User: The target is a bacterial BlaI/MecI/CopY family transcriptional regulator.

Target sequence: MKELTKGEEQVMQVIWNIGQGFANEIIAAFPEPKPAYNTVLTVIKILENKGFVTHETFCRANRYSAIISKEEYSQRYLGSVVERYFNNSYLDLVSSFAKKENFSIEELESLKKVIDEAIENEKK

Starting binder: GAYDQVIDFLRRIFEDDPDDIDVAFETLMAMTDDEAAKTLRQLAAFYTDDFTPEEIEEGVQAFLEIMQ

Predicted starting complex, target first:
Amino acid sequence: MKELTKGEEQVMQVIWNIGQGFANEIIAAFPEPKPAYNTVLTVIKILENKGFVTHETFCRANRYSAIISKEEYSQRYLGSVVERYFNNSYLDLVSSFAKKENFSIEELESLKKVIDEAIENEKK
Amino acid sequence: GAYDQVIDFLRRIFEDDPDDIDVAFETLMAMTDDEAAKTLRQLAAFYTDDFTPEEIEEGVQAFLEIMQ
């Protein structure tokens, strides 16, 4: 799976957020300033060629939707970052941010609860 | 020539991805001159921050030359 560029990701974020849409609906969901119609359409065609987007045709208009979910892309992208920069260790990633005080006490407590729940689920 | 300038410009926009370059080239060639120029300026800004305005206009002009 190819990494998305920043512009490609911006288009995908819009499509993931609205679920599906015609090109004008996708443009309407962009933050200001909105891109031109032909610009968005060109990026969508690139994303279709990369296997991220598909369409269904309705009376000369295409309704676009995502092939790759936000969750699937996020997991693969994060896995790639962990592999390249954190020795294939999610522990190293989390430890790196915890050591630099990137988390509030509240966030650390929330992480602990998630970890506790994951441990309990593994005991099944 | 102009064609080589266009390919180099598109390579800079799309980080040398030949599939992306081919899709963009085919799509832009199907537009009117005015639409292609506007689209190409936006694509350059959309994909990268590495261009001066002068470089963008040089690339756009080269593209319009091959559309003639």
């Amino acid at each position: 799976m190819k990494e998305l560029t920043k512009g490609e990701e911006q288009v995908m974020q819009v499509i993931w957020n609205i679920g599906q849409g015609f090109a004008n609906e996708i443009i309407a969901a962009f933050p200001e300033p909105k891109p031109a119609y032909n610009t968005v359409l060109t990026v969508i065609k690139i994303l279709e060629n990369k296997g991220f987007v598909t369409h269904e045709t309705f009376c000369r208009a295409n309704r676009y939707s995502a092939i790759i979910s936000k969750e699937e892309y996020s997991q693969r992208y994060l896995g790639s970052v962990v592999e390249r920069y954190f020795n294939n260790s999610y522990l190293d990633l989390v430890s790196s941010f915890a050591k630099k005080e990137n988390f509030s006490i509240e966030e650390l407590e929330s992480l602990k609860k998630v970890i506790d729940e994951a441990i309990e689920n593994e005991k099944k | 020539g102009a064609y080589d300038q266009v390919i180099d410009f598109l390579r800079r926009i799309f980080e040398d991805d030949p599939d992306d370059i081919d899709v963009a080239f085919e799509t832009l060639m199907a537009m009117t001159d005015d639409e292609a120029a506007k689209t190409l300026r936006q694509l350059a800004a959309f994909y990268t921050d590495d261009f001066t305005p002068e470089e963008i206009e040089e690339g756009v002009q080269a593209f319009l030359e091959i559309m003639q």

Every structure and binding outcome here is computed rather than measured.

Would you keep the binder variant D17→Q/F46→R or drop it?

Reply: Drop it; predicted binding suffers badly. In the starting design, loop residue D17 forms a salt bridge with target K2, and F46 in helix 3 rests against target G7, V11, F30 and V43. The variant has no reliable docked structure. Glutamine removes a charge pair and arginine brings charge to a nonpolar patch, so either could be responsible.

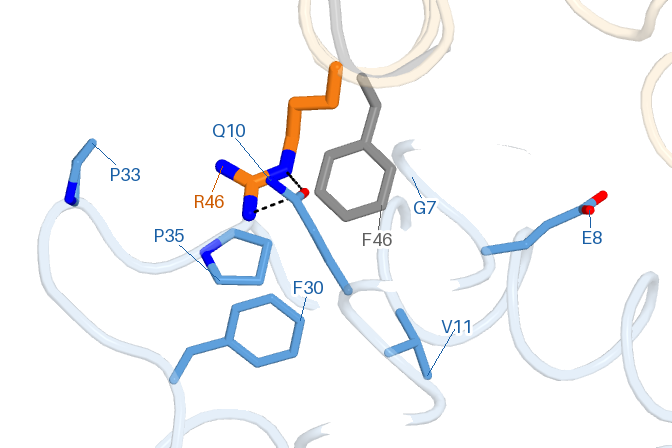
F46→R near target G7, V11 and F30, with the old side chain gray, the new one orange and target residues blue. Each close-up shows one of several predicted models, with close polar atoms joined by dashes; some don't hold up in repeat predictions, and the text doesn't count them.

User: Does the binder bind the target better with E35→Q?

Reply: No, the prediction is about the same. This helix 3 residue only grazes target N38 with or without its charge. The starting design remains the current lead.

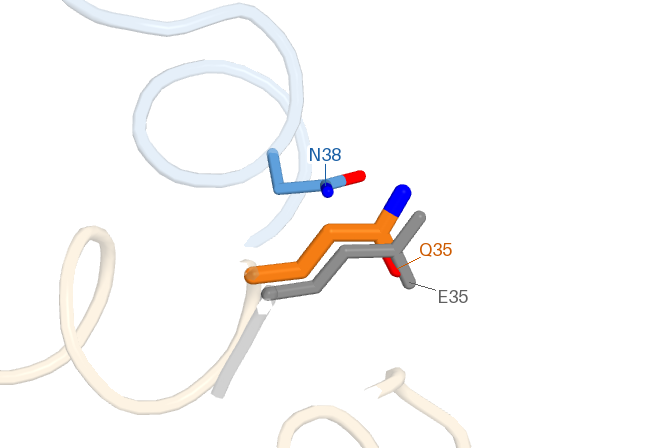
E35→Q beside target N38.

User: If we introduced D19→A/F46→W, should we expect the binder to improve?

Reply: No, expect no meaningful change. Binder position 19 in helix 2 just brushes target N49 either way. Tryptophan at 46 retains the nonpolar contacts, reaches target P35 and T39, and hydrogen bonds to target Q10, but loses the backbone hydrogen bond with target G7. Gains and losses may cancel, and the pair is not adopted.

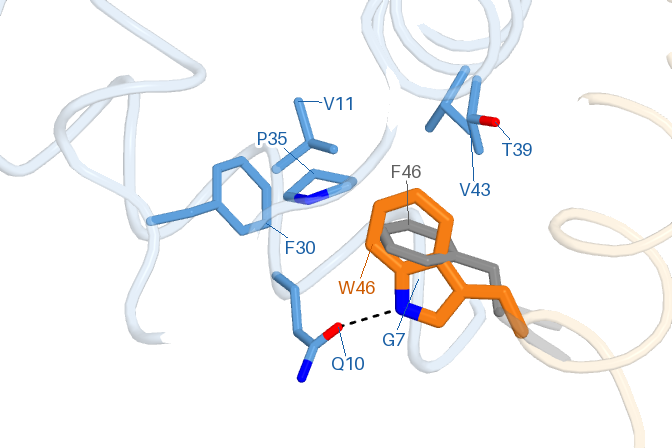
F46→W among target G7, Q10, V11, F30 and V43.

User: What does E35→D/T48→K do to the binder's affinity for the target?

Reply: Nothing meaningful; predicted affinity holds steady. The shorter acid at binder position 35 still skims target N38, and loop position 48 has no lasting contact before or after. Binder D20 stops resting on target I46, at no apparent cost.

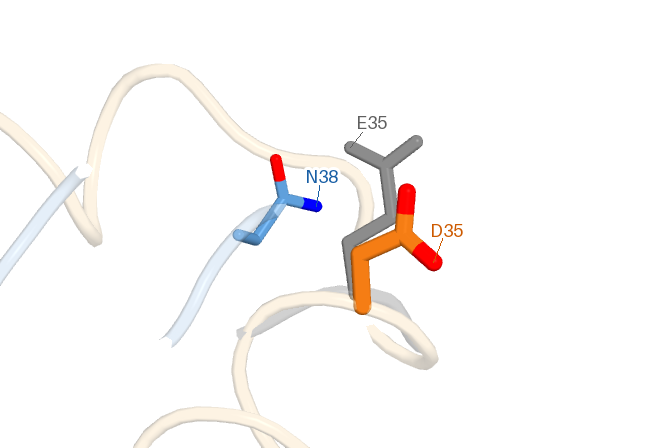
E35→D next to target N38.

User: Would you keep the Q42→M variant or drop it?

Reply: Drop it; computed binding falls sharply, with no dependable pose left. Binder Q42 in helix 3 lies against target A36 and T39, hydrogen bonding to T39 and to the A36 backbone. Methionine has a similar length but lacks the amide, which suggests that those bonds help anchor the binder.

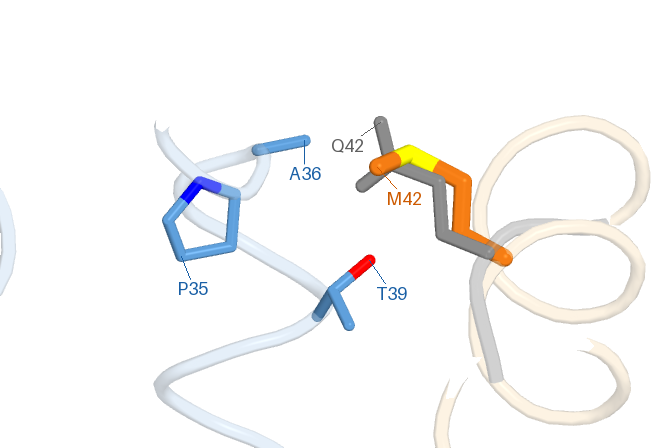
Q42→M near target P35, A36 and T39.

User: Does the binder bind better with L43→W?

Reply: No, it is predicted to be much worse. Binder L43 in helix 3 sits against target T42, and with tryptophan the complex cannot be placed with confidence. The large, rigid ring probably does not fit a space that suits leucine.

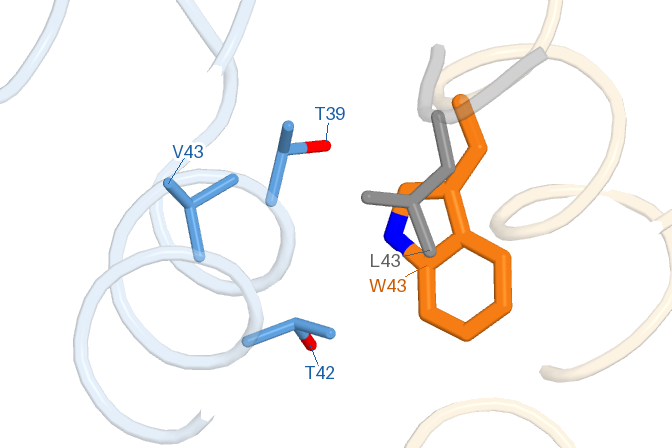
L43→W near target T39, T42 and V43.

User: If we introduced V23→I, should we expect an improvement?

Reply: Yes, improvement is expected, and this becomes the current lead. Binder position 23 in helix 2 touches target K45, I46 and N49 both before and after. With the partners unchanged, the likely explanation is that isoleucine's extra carbon fits more snugly against I46 and the nonpolar stem of K45.

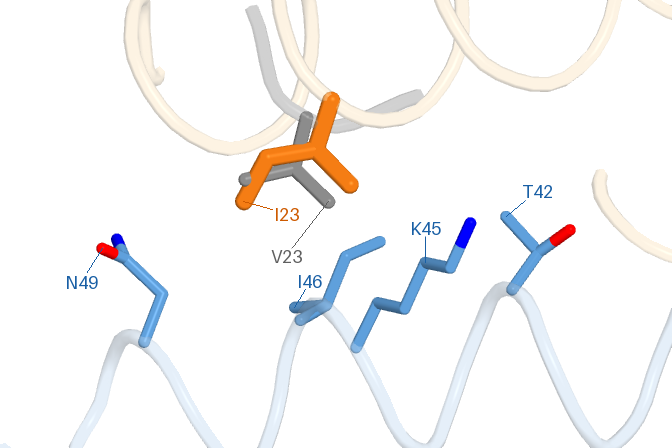
V23→I against target K45, I46 and N49.

User: What does Q42→K/D49→E do to affinity?

Reply: It lowers predicted affinity greatly, and no trustworthy pose emerges. Lysine at binder position 42 cannot accept hydrogen bonds as glutamine can, which may unsettle the hold on target A36 and T39. Binder loop residue D49 pairs with target K6, and glutamate preserves the charge but changes the reach. The earlier methionine result makes position 42 the likelier cause, though neither replacement is isolated.

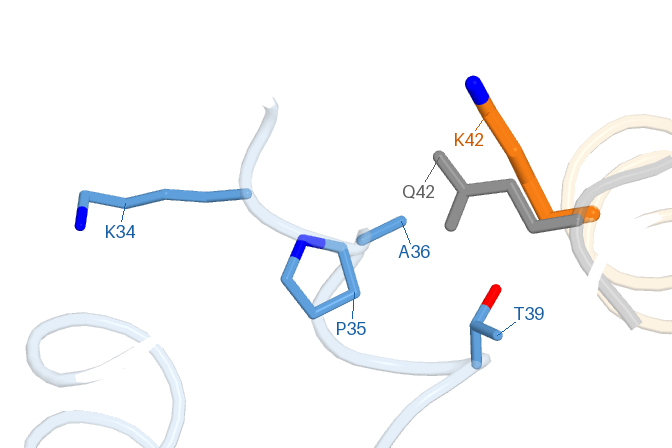
Q42→K near target K34, P35, A36 and T39.

User: Would you keep the Q42→E/F46→M variant or drop it?

Reply: Keep it; modelled binding improves, so both replacements join I23 in the current lead. Binder E42 preserves the hydrogen bonds to target T39 and the A36 backbone and adds contact with P35. Its carboxylate is a strong acceptor with glutamine's reach. Binder M46 retains the backbone bond with target G7 and touches G7 and T39, but gives up phenylalanine's contacts with F30, P35 and V43. Binder T27 and T39 also lose packing against target T42 and N38, respectively. The gain cannot be assigned to either replacement alone.

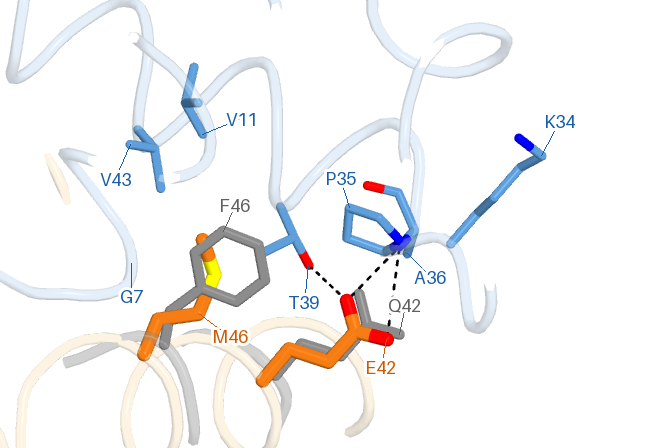
Q42→E/F46→M with target G7, P35, A36, T39 and V43.

User: Does the binder bind better with K38→Q/D50→E?

Reply: No, it is computed to be about the same. Binder position 38 in helix 3 leans on target A36 as lysine or glutamine, so the contact seems not to need a charge. Loop position 50 makes no consistent contact with either acid. The current lead stays.

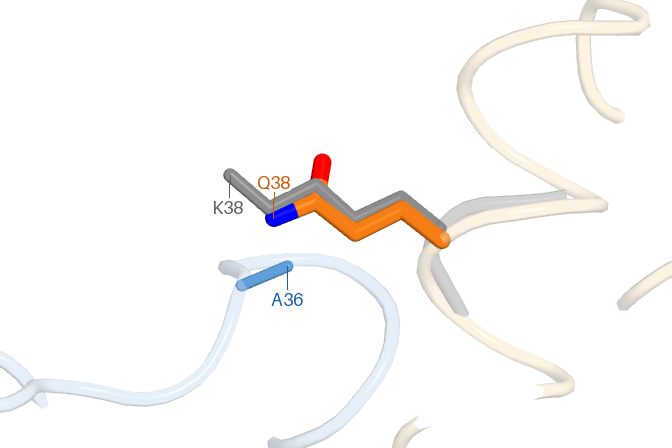
K38→Q beside target A36.

User: Should we expect the binder to improve with T27→N?

Reply: No, expect no meaningful change. Both small polar side chains at this helix 2 position hydrogen bond to target T42. Binder D20 regains contact with target I46, and binder A45 adds a backbone hydrogen bond to target K6, but these bring no clear predicted benefit. T27 stays.

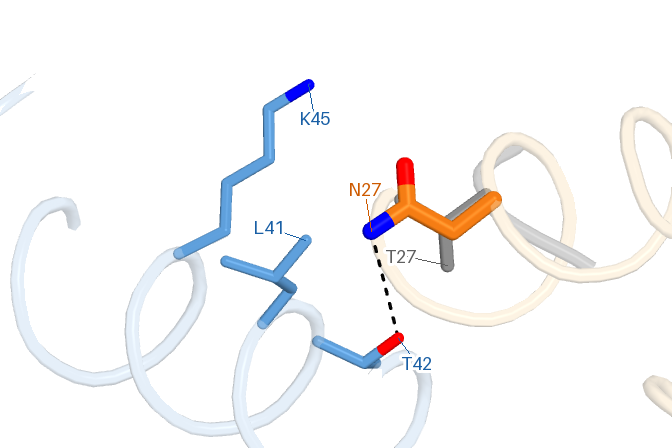
T27→N near target L41, T42 and K45.

User: What does F14→M/D49→K do to affinity?

Reply: It lowers predicted affinity substantially. Methionine at binder position 14, in helix 1, still touches target I46 as phenylalanine does. Lysine at 49 loses the salt bridge with target K6 and puts a like charge nearby. Around target T42, binder T27 gains packing while L43 loses it. The charge reversal is a plausible cause, but losing the aromatic ring could also matter.

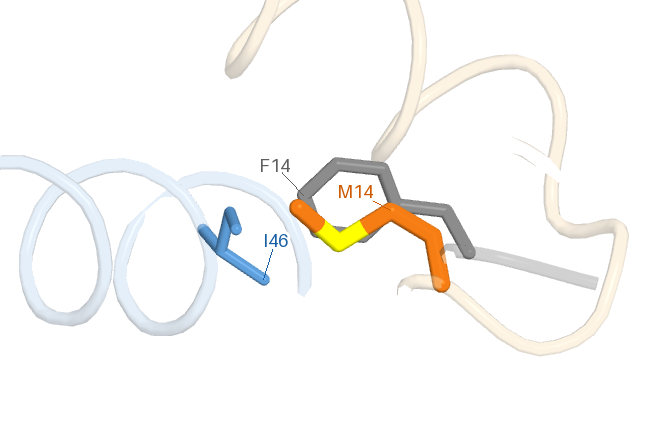
F14→M against target I46.

User: Would you keep the P18→E/Y47→F variant or drop it?

Reply: Either way; predicted binding doesn't shift, so the current lead stands. Binder position 18 in helix 2 has no stable target contact in either form. Y47 in helix 3 touches target T5 and E8 and hydrogen bonds to E8. Phenylalanine lacks the hydroxyl for that bond and settles against target G7, E8 and V43. Among other shifts, binder D17 gains a salt bridge with target K50, and binder M46 loses packing on G7.

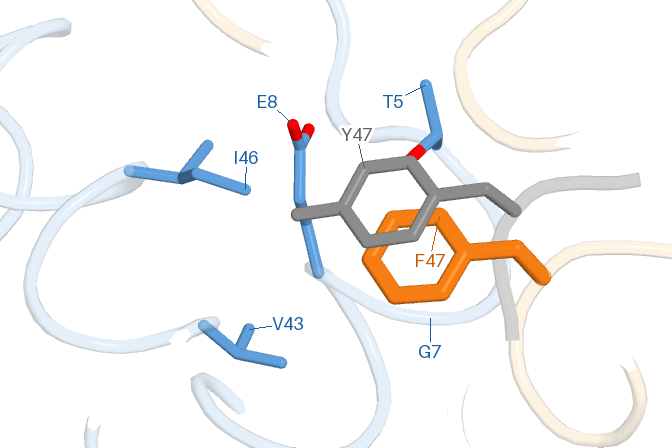
Y47→F among target T5, G7, E8 and V43.

User: Does the binder bind better with E42→R?

Reply: No, the prediction is far worse. Arginine at binder position 42 still touches target T39, but both hydrogen bonds disappear, along with the contacts to target P35 and A36. Binder K38 also comes away from A36. Arginine is longer and donates hydrogen bonds rather than accepting them, so it probably mismatches this site in both shape and chemistry.

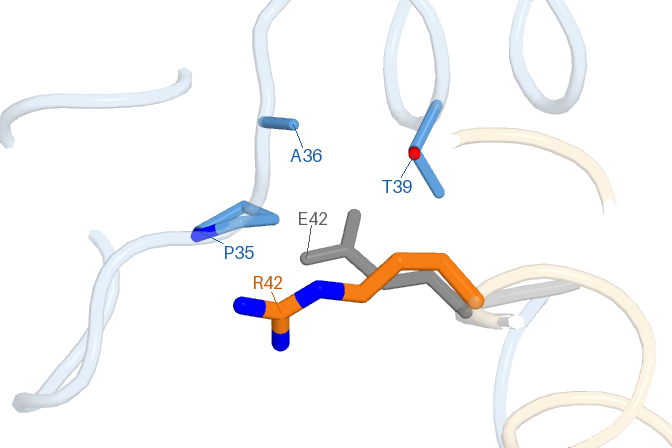
E42→R near target P35, A36 and T39.

User: If we introduced Y47→F by itself, should we expect an improvement?

Reply: No, expect little difference. The ring again loses its hydrogen bond to target E8 and lies against G7, E8 and V43. Binder L43 moves from target T42 to T39, and binder M46 gains a backbone hydrogen bond to target Q10. The hydroxyl appears dispensable, perhaps because the new contacts compensate. The current lead retains tyrosine.

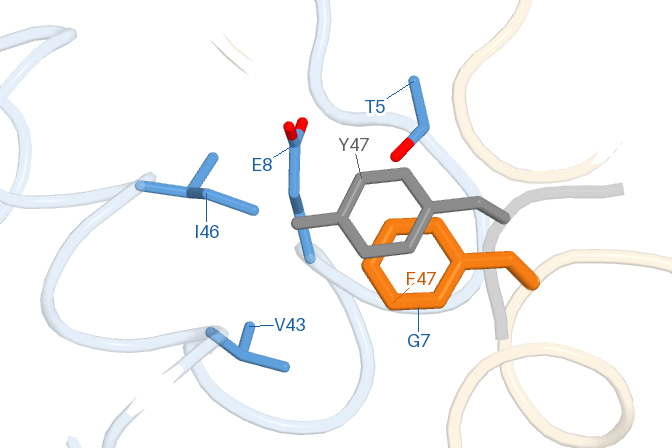
Y47→F near target T5, G7, E8 and V43.

User: What does A30→G do to affinity?

Reply: Nothing meaningful in the prediction. Neither residue at this helix 2 position of the binder engages the target steadily. Glycine generally makes helices less stable, and there is no gain here to justify adopting it.

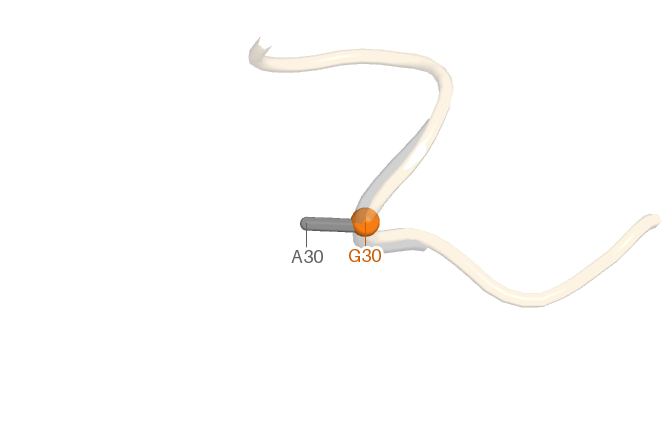
A30→G, with no target residue close enough to be drawn.

User: Would you keep the D17→M/E42→N variant or drop it?

Reply: Drop it; modelled binding suffers heavily. Methionine at binder position 17 loses the salt bridge with target K2 and finds no regular partner. Asparagine at 42 still hydrogen bonds to target T39, but loses P35 and A36, including the backbone bond. It seems too short to span the site, although the lost salt bridge may share the blame.

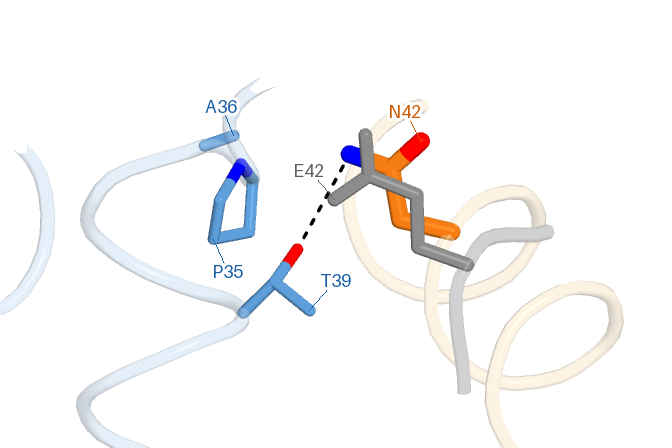
E42→N near target P35, A36 and T39.

User: Does the binder bind better with T39→I/Y47→F?

Reply: No, it is predicted to be worse. Binder position 39 in helix 3 touches the target's own T39, and isoleucine adds contact with target N38. Binder F47 rests on target T5, G7, E8 and V43 without the hydrogen bond to E8. Despite gains elsewhere, binder K38 leaves target A36, binder L43 leaves target T42, and binder M46 loses its backbone bond with target G7. Since Y47→F alone is neutral, the decline points to isoleucine or the combination, perhaps because extra bulk nudges helix 3 out of position.

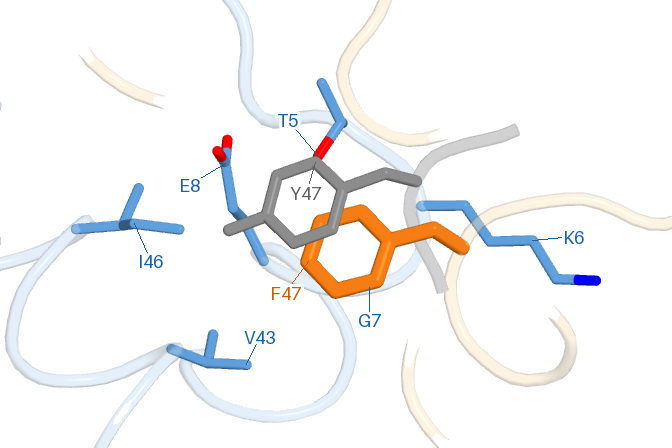
Y47→F near target T5, K6, G7, E8 and V43.

User: Which design is best overall?

Reply: The one carrying V23→I/Q42→E/F46→M. It is predicted to bind far better than the starting design, with a confidently modelled interface.

Final binder: GAYDQVIDFLRRIFEDDPDDIDIAFETLMAMTDDEAAKTLRELAAMYTDDFTPEEIEEGVQAFLEIMQ

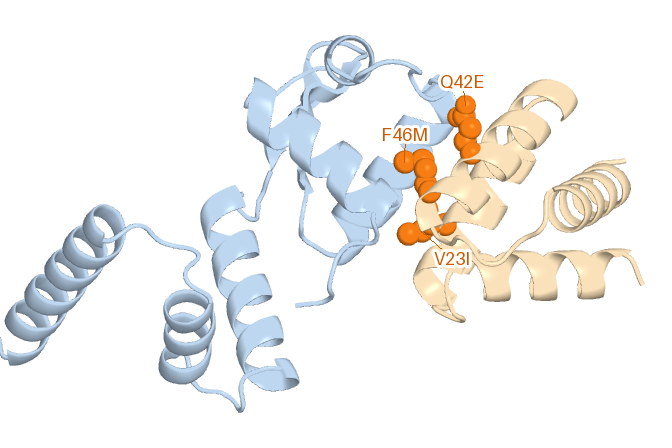
The final complex, with the target pale blue, the binder pale orange and the side chains that differ from the start as orange spheres.

User: What does this target want from a binder?

Reply: The predictions favor glutamate or glutamine at binder position 42, long enough to hydrogen bond with both target T39 and the A36 backbone. Methionine and arginine there fare badly, as do the pairs containing lysine or asparagine.

They also favor well-fitted nonpolar side chains on the binder: isoleucine over valine at 23 against target K45, I46 and N49, and leucine over tryptophan at 43 against target T42. Position 46, beside target G7, accommodates phenylalanine, tryptophan or methionine in the combinations tried, while arginine is suspect. Tyrosine and phenylalanine both serve at 47 near target E8, as do threonine and asparagine at 27 for the bond to target T42.

Binder F14, D17, T39 and D49 are safest retained, though all are changed only in pairs. The two aspartates form salt bridges with target K2 and K6, and binder D20, never replaced, pairs with target K50. Binder positions 18, 19, 30, 35, 38, 48 and 50 tolerate the replacements tried. The main things to avoid are positive charge at 42, excess bulk at 43 and, less certainly, a larger nonpolar residue at 39 or the loss of the acids facing the target's lysines.